Nanobody Binding to a DUF5678 Domain-Containing Protein

Target, a DUF5678 domain-containing protein: MEKEISEKELEELDKETELDEEWLSEHFDELAREHPGEHAAVIDRKPVAFGRDFSEAYNKAKRKFPDRAPLMTYIPKKGDELLLV

Starting nanobody, numbered sequentially along the chain: QVQLVESGGGLVQAGGSLRLSCAASGRTLSDYLVGWFRQAPGKEREIVGAIGWGGRLLYYADSVRGRVTISRDYAQNTVYLQMNSLKPEDTAVYYCAAGLFEGGDPQLGPDGYDYWGQGTQVTVSS

This is the structural model for those sequences.
């Protein structure tokens, strides 16, 4: 049993995050059209779950992939975009 | 107790880049959501983005999406905010903040954060 995260595991997690962030940047407009106001869970450059809040999306993703660490993101509503600018 | 110290702010021309650092001390951040906020003169403090320290939670405000990246260095207990393609509208004091994240809803507003740094000034000239 290894309870501590090794330096190699941390590097691999950081690389996964970088790839998922790139995917998210490329597909964010599509997500905003289809899932405004929701949270998304991303694994291996795919949206594997959505929820109306973080907990719903996260738990859905963990049920499907219990050993994976999903990248979580909020998808703003259109009106939220105008307020943030 | 967690102590947060921002650094890396300064004066930069529009289109330029800066990397801000948030060094944490006192304890590990493994149960924490770390957020970057900014406050321009006369404006309310607004979130820029957030990252889950022990898990992958990543949020970017729409106004900065595509121009910023949040990352972390576990060995140095530090969170970074890389900002590119800076605009004069990005001029503000930037704060890092930490709040507990125990599998509940992420708090994206300032009220969800218990610890705050002192802030670092970013000024973007035209």
């Amino acid at each position: 049993m290894e309870k501590e995260i090794s330096e190699k595991e941390l590097e691999e997690l950081d690389k996964e995050t970088e790839l998922d962030e790139e995917w998210l940047s490329e597909h964010f407009d599509e997500l905003a059209r289809e899932h405004p106001g929701e949270h998304a869970a991303v694994i291996d450059r795919k949206p594997v779950a959505f929820g109306r809040d973080f907990s719903e999306a996260y738990n859905k993703a963990k049920r499907k992939f219990p050993d994976r660490a999903p990248l979580m993101t909020y998808i703003p509503k259109k009106g939220d975009e105008l307020l943030l600018v | 107790q967690v102590q947060l110290v921002e650094s890396g702010g300064g004066l930069v021309q529009a289109g330029g880049s800066l990397r801000l650092s948030c060094a944490a001390s006192g304890r590990t951040l493994s149960d924490y959501l770390v957020g970057w906020f900014r406050q321009a003169p006369g404006k309310e403090r607004e979130i820029v983005g957030a990252i889950g320290w022990g898990g992958r939670l990543l949020y970017y405000a729409d106004s900065v999406r595509g121009r910023v990246t949040i990352s972390r260095d576990y060995a140095q207990n530090t969170v970074y905010l890389q900002m590119n393609s800076l605009k004069p509208e990005d001029t503000a004091v930037y704060y890092c903040a930490a709040g507990l994240f125990e599998g509940g809803d992420p708090q994206l507003g300032p009220d969800g954060y218990d610890y705050w740094g002192q802030g670092t000034q970013v000024t973007v000239s035209s």

All structures and binding effects described here come from computation rather than measurement.

1. Q: What happens when the binder's Gly54 changes to Phe in CDR2 and Asp105 to Asn in CDR3?

A: The variant is predicted to bind worse than the starting design, which remains the baseline, the best design so far. It adds an aromatic ring and removes a charge, but neither design docks reliably, so contacts cannot explain the difference.

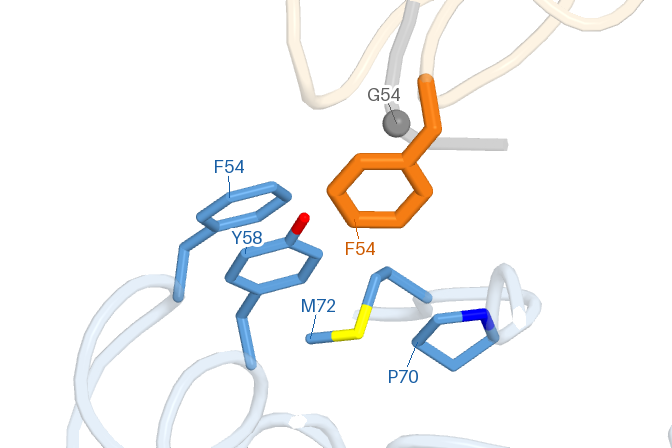
Gly54 to Phe near target Phe54, Tyr58, Pro70 and Met72, with the old binder overlaid on the new pose (old side chain gray, new orange, target blue). Each close-up shows one of several predicted models, with close polar atoms joined by dashes; some don't hold up in repeat predictions, and the text doesn't count them.

2. Q: What if binder Gly54 to Phe comes with Trp53 to Val, its CDR2 neighbor?

A: This pair is predicted to weaken binding and is dropped. The loop loses one ring and gains another, still without a trustworthy position on the target.

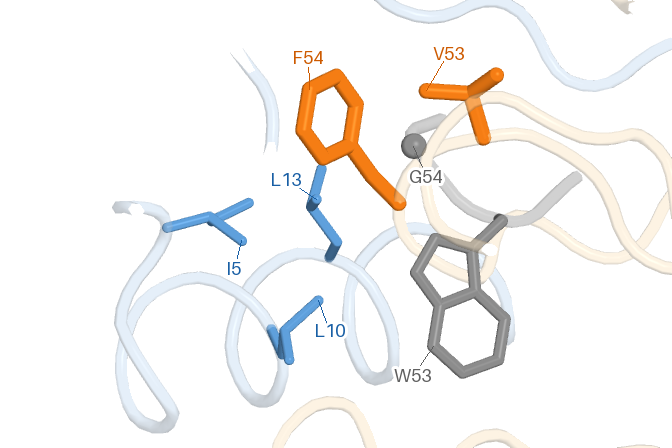
Gly54 to Phe and Trp53 to Val near target Ile5, Leu10 and Leu13, with the old binder overlaid on the new pose.

3. Q: How does binder Gly54 to Phe fare alongside Gln107 to Tyr in CDR3?

A: The changes are predicted to be deleterious, so the baseline stands. Extra aromatic surface on both loops yields no dependable interface to interpret.

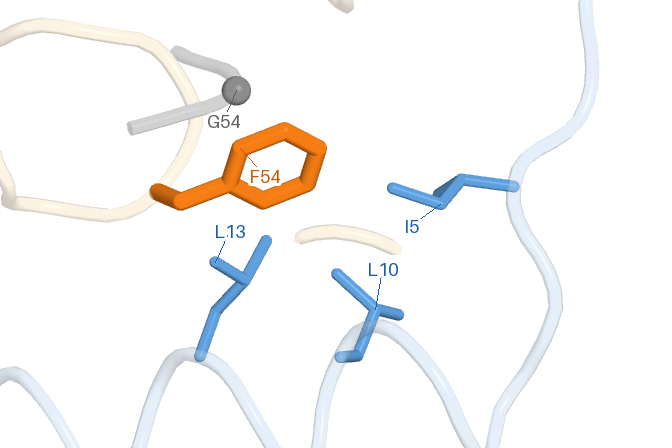
Gly54 to Phe near target Ile5, Leu10 and Leu13, with the old binder overlaid on the new pose.

4. Q: What follows from binder Arg56 to Leu in CDR2 with Asp105 to Asn in CDR3?

A: Removing these opposite charges is expected to reduce affinity, and neither change is kept. The docking remains too uncertain to say why.

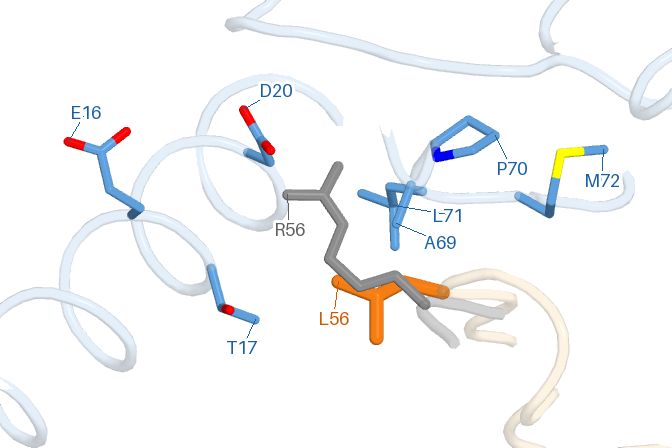
Arg56 to Leu near target Glu16, Thr17, Asp20 and Ala69 through Met72.

5. Q: What about binder Tyr59 to Phe in CDR2 and Phe101 to Gln in CDR3?

A: The variant is inferior by the score and is set aside. One site loses a hydroxyl and the other becomes polar, but no reliable contacts exist before or after.

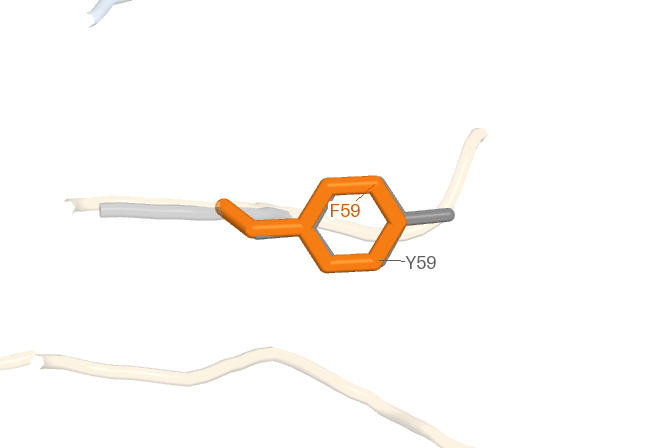
Tyr59 to Phe, with the old binder overlaid on the new pose and no target residue close enough to draw.

6. Q: What do binder Gly54 to Phe and Gly55 to Pro do together in CDR2?

A: They are predicted to strengthen binding greatly, and this variant becomes the baseline. A well-defined complex now appears. Binder Phe54 rests against the target's hydrophobic Ile5, Leu10 and Leu13, while binder Pro55 meets the target's own Phe54.

Replacing flexible glycines with a ring and a rigid proline plausibly holds the loop in a shape that buries these nonpolar surfaces. The phenylalanine brought no gain with its earlier partners and the proline is untested alone, so credit belongs to the pair.

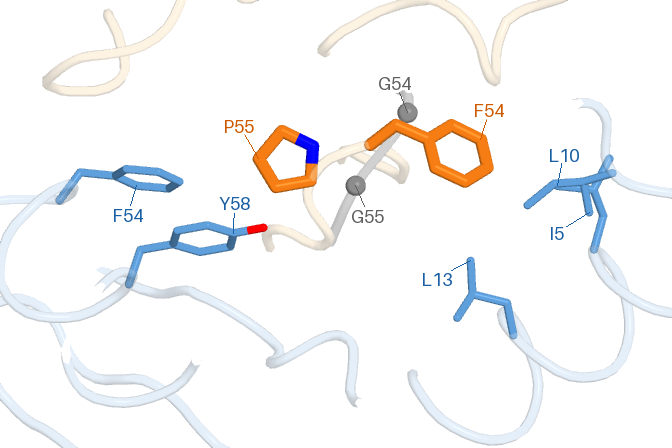
Gly54 to Phe and Gly55 to Pro near target Ile5, Leu10, Leu13, Phe54 and Tyr58.

7. Q: How does the binder respond to Pro55 to Met and Tyr59 to Arg, both in CDR2?

A: It is predicted to bind much worse, and the baseline stays. Pro55 lay against target Phe54 and Tyr59 against target Tyr74, whereas the variant has no reliable placement. A looser backbone, a charge replacing a ring, or both could be responsible.

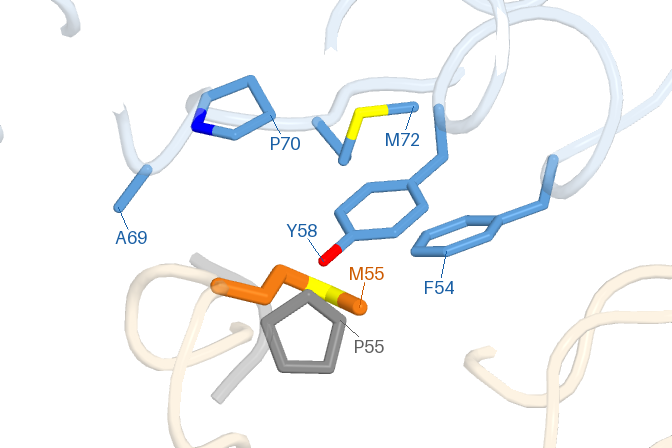
Pro55 to Met near target Phe54, Tyr58, Ala69, Pro70 and Met72.

8. Q: And binder Pro55 to Ile in CDR2, with Gly104 to Ala in CDR3?

A: A large reduction in affinity is expected, so both are discarded. Ile55 still touches target Phe54, but Ala104 lacks the glycine's faint contact with target Phe54 and Ser55. Binder Trp53 loses its hydrogen bond to target Asp14, and binder Phe54 leaves target Leu10 and Leu13. This suggests that proline positions its neighbors in a way that another hydrophobic residue does not, though Ala104 may contribute.

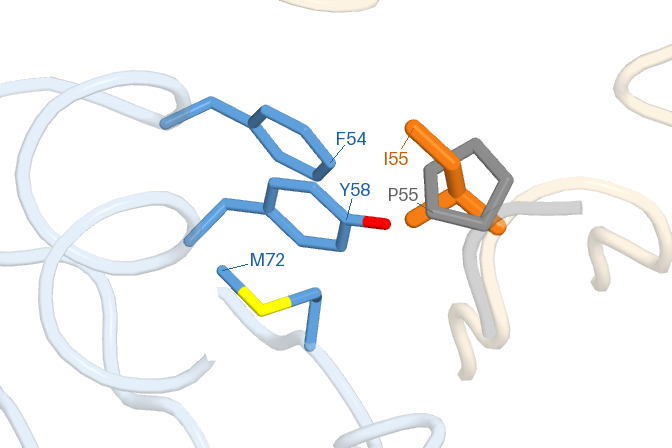
Pro55 to Ile near target Phe54, Tyr58 and Met72.

9. Q: What is the effect of binder Arg56 to Ile in CDR2 and Pro106 to Thr in CDR3?

A: The pair is predicted to be strongly deleterious and is not retained. In the baseline, Arg56 forms salt bridges with target Glu16 and Asp20 and hydrogen bonds to target Thr17 and the backbone of target Ala69. Binder Pro106 touches target Phe54.

The variant no longer docks convincingly. Isoleucine's side chain can supply none of those polar bonds, a likely cost, although the proline's share is not isolated.

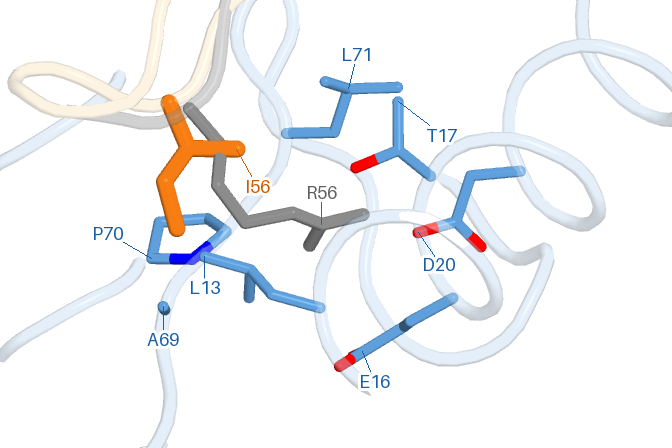
Arg56 to Ile near target Glu16, Thr17, Asp20 and Ala69, with the variant overlaid on the earlier pose.

10. Q: What comes of binder Phe54 to Leu in CDR2 with Gly104 to Ala in CDR3?

A: Binding is predicted to weaken sharply, leaving the baseline in place. Binder Phe54 covered target Ile5, Leu10 and Leu13, and Gly104 grazed target Phe54 and Ser55; now the whole arrangement is uncertain. Leucine may be too small for that hydrophobic patch, but the alanine prevents a clean test.

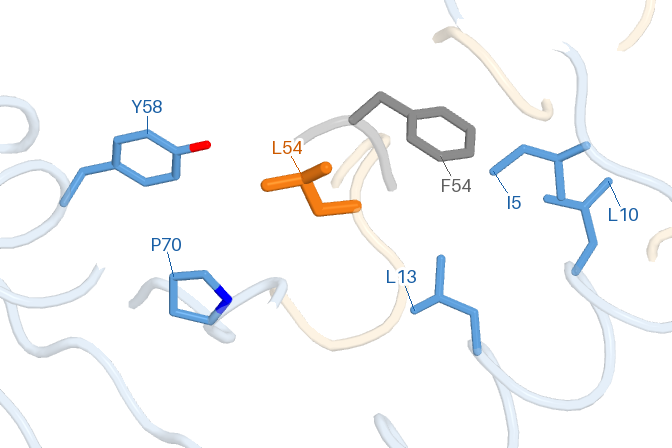
Phe54 to Leu near target Ile5, Leu10 and Leu13, with the variant overlaid on the earlier pose.

11. Q: How do binder Trp53 to Phe in CDR2 and Gly104 to Asn in CDR3 compare with the baseline?

A: They are predicted to be roughly neutral and are not adopted. Lacking tryptophan's ring NH, Phe53 only brushes target Asp14 instead of hydrogen bonding to it. Asn104 turns a marginal contact into packing and backbone hydrogen bonds with target Ser55, and binder Leu57 settles against target Phe54. The gains and the loss may cancel.

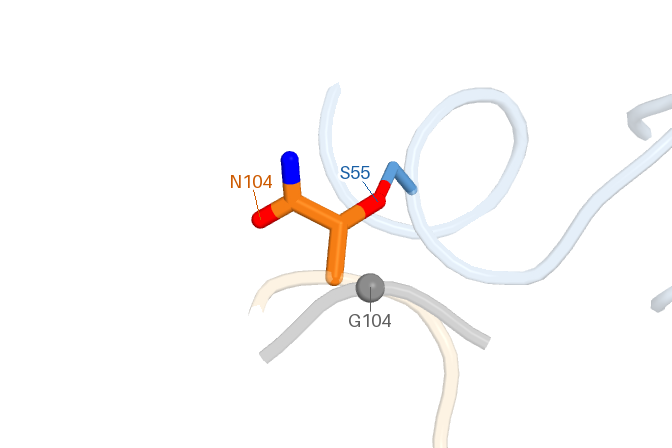
Gly104 to Asn beside target Ser55.

12. Q: What happens with binder Leu58 to Arg and Tyr59 to Ile in CDR2?

A: The variant is predicted to bind worse and is dropped. Arg58 keeps leucine's contacts with target Glu21 and Leu71 and its backbone hydrogen bonds to target Met72 and Thr73. It also reaches target Thr17 and forms a salt bridge with Glu21. Ile59 touches target Thr73 as well as Tyr74.

However, binder Phe54 loses target Leu13, and binder Arg56, while gaining packing against target Thr17, loses its salt bridge to target Glu16. The new charge pair apparently does not make up for disturbances nearby or for the missing ring at 59.

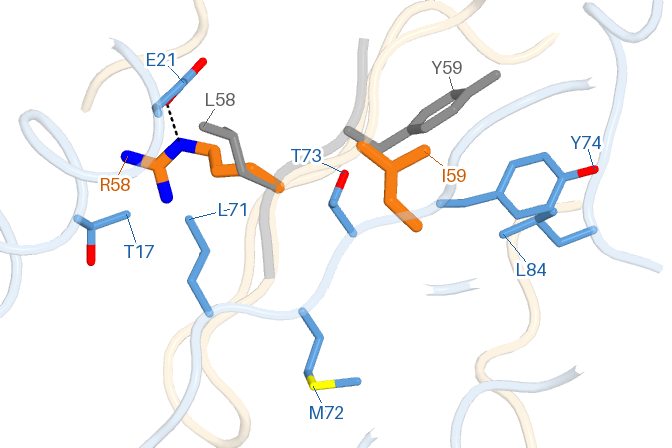
Leu58 to Arg and Tyr59 to Ile near target Thr17, Glu21 and Leu71 through Tyr74.

13. Q: What about binder Trp53 to Lys in CDR2 and Pro106 to Gly in CDR3?

A: These changes are expected to reduce affinity greatly, so the baseline holds. Trp53 bonded to target Asp14 and Pro106 lay against target Phe54. Lysine could in principle pair with the aspartate, yet no credible complex emerges. Lost aromatic bulk or a more flexible CDR3 might account for this.

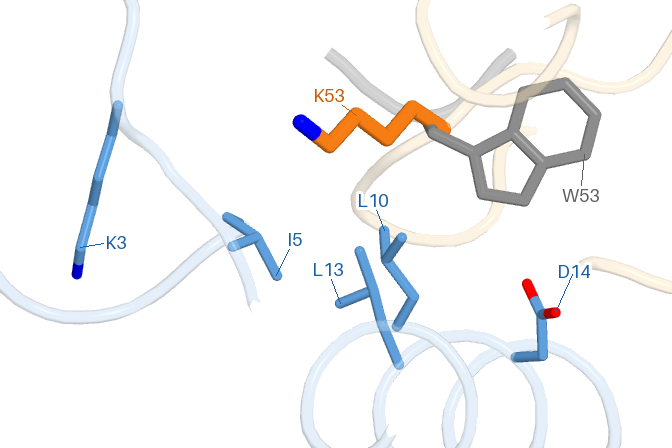
Trp53 to Lys near target Lys3, Ile5, Leu10, Leu13 and Asp14, with the variant overlaid on the earlier pose.

14. Q: What if binder Pro106 to Gly comes with Gly104 to Ala, both in CDR3?

A: Predicted binding is about unchanged, and the baseline is kept. Gly106 gives up the proline's contact with target Phe54, but Ala104 now sits against that ring, which the glycine merely grazed. Binder Asp105 gains a hydrogen bond to target His39.

One small nonpolar contact seems to replace another. Since both changes are tolerated here, their CDR2 partners become the likelier causes of the losses in variants 8, 10 and 13, although compensation within this pair is possible.

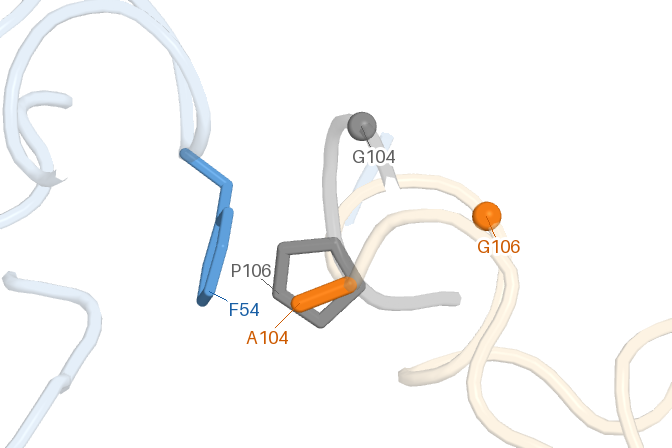
Gly104 to Ala and Pro106 to Gly beside target Phe54, with the old binder overlaid on the new pose.

15. Q: How does the binder fare with Pro55 to Leu and Arg56 to Lys in CDR2?

A: It is inferior by the score, and neither change carries forward. Leu55 still meets target Phe54. Lys56 keeps the hydrogen bonds to target Thr17, Ala69 and Met72 but has no salt bridge to target Glu16 or Asp20. Binder Trp53 loses its bond to target Asp14 and binder Tyr60 its packing against target Glu21, while binder Asp105 gains a bond to target Ser55.

Arginine's longer reach and broad charged tip probably suit this acidic helix better, though losing the proline may also matter.

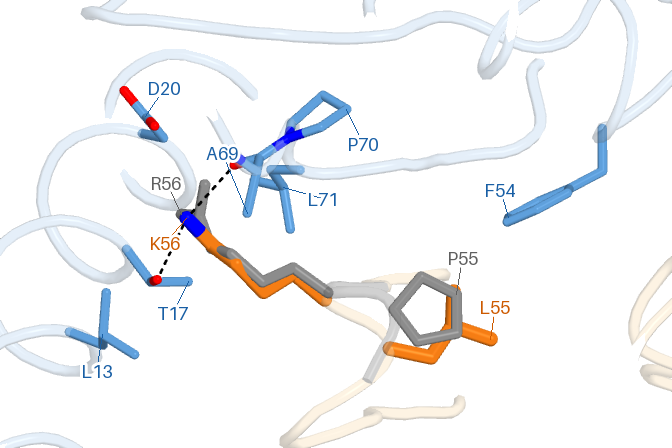
Arg56 to Lys and Pro55 to Leu near target Thr17, Asp20, Phe54, Ala69 and Leu71.

16. Q: What results from binder Leu58 to Ile and Tyr59 to His in CDR2?

A: The pair is predicted to weaken binding and is set aside. Ile58 preserves leucine's contacts, including the backbone bonds, but His59 only skims target Thr73 and Tyr74, where tyrosine sat firmly against Tyr74. Binder Leu57 gains contact with target Phe54, and binder Arg56 loses its salt bridge to target Glu16. The smaller, more polar ring at 59 is a plausible cause, though not an isolated one.

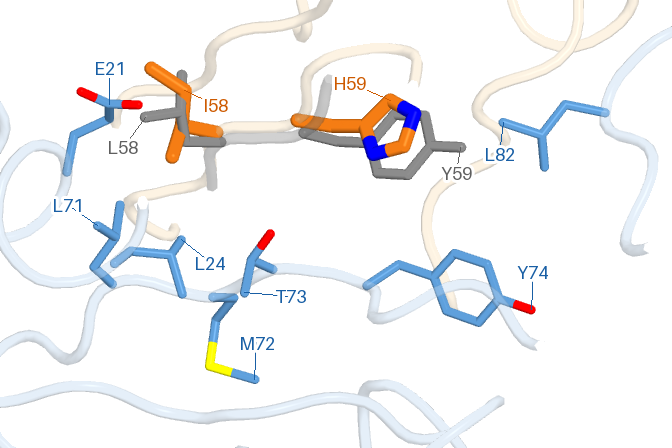
Leu58 to Ile and Tyr59 to His near target Glu21 and Leu71 through Tyr74.

17. Q: What do binder Leu33 to Ile in CDR1 and Leu57 to Trp in CDR2 do?

A: They are predicted to be beneficial, and both enter the baseline. Leu57 only brushed target Phe54, Leu71 and Met72, whereas Trp57 lies against target His39, Phe54, Met72, Thr73 and Tyr74. Binder Asp105 also gains contact with target His39.

The broad indole appears to fill space that leucine left open. Position 33 has no persistent target contact before or after, which points toward the tryptophan, although an indirect effect of Ile33 cannot be excluded.

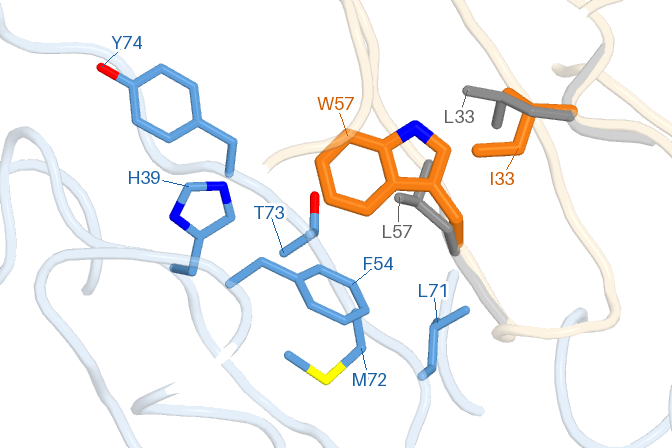
Leu57 to Trp and Leu33 to Ile, shown with target His39, Phe54 and Leu71 through Tyr74.

Variant 17 is the best design overall, with a confidently modelled interface, and is predicted to bind far better than the start. It carries Leu33 to Ile, Gly54 to Phe, Gly55 to Pro and Leu57 to Trp.

Final nanobody: QVQLVESGGGLVQAGGSLRLSCAASGRTLSDYIVGWFRQAPGKEREIVGAIGWFPRWLYYADSVRGRVTISRDYAQNTVYLQMNSLKPEDTAVYYCAAGLFEGGDPQLGPDGYDYWGQGTQVTVSS

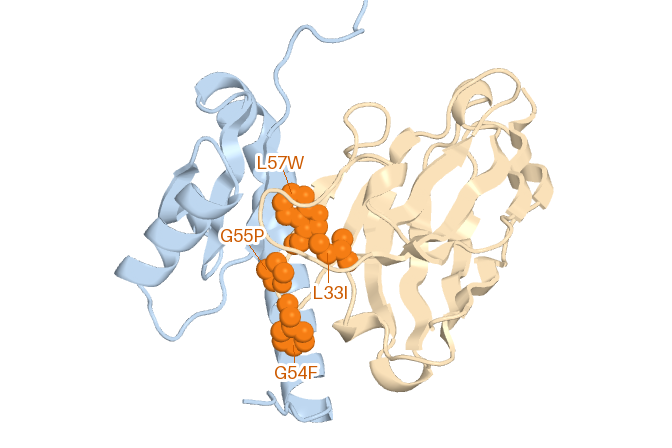
The final complex, with the target pale blue, the binder pale orange and side chains that differ from the start as orange spheres.

The predictions favor an interface carried by the binder's CDR2. They prefer phenylalanine at 54 for the target's Ile5, Leu10 and Leu13, a rigid proline at 55, and a large aromatic at 57 among the target's His39, Phe54 and Tyr74. Arginine at 56 suits target Thr17 and Asp20; its salt bridge to Glu16 is absent from the final design and seems dispensable. The backbones of binder Arg56 and Leu58 bond to the target strand at Met72 and Thr73, with aromatic side chains favored on either side, at binder positions 53 and 59.

In the binder's framework, Tyr60 bonds to target Glu21, Arg72 pairs with target Asp14, and Tyr74 touches target Glu7 and Leu10, though none was varied. CDR3 adds contacts around target Phe54 and appears more adaptable at 104 and 106.

Because changes came in pairs, the cautions are inferences. The predictions favor avoiding replacement of binder Pro55 or Arg56, a smaller side chain at 54, and added positive charge at 53, 58 or 59, even where an acidic target residue lies close by.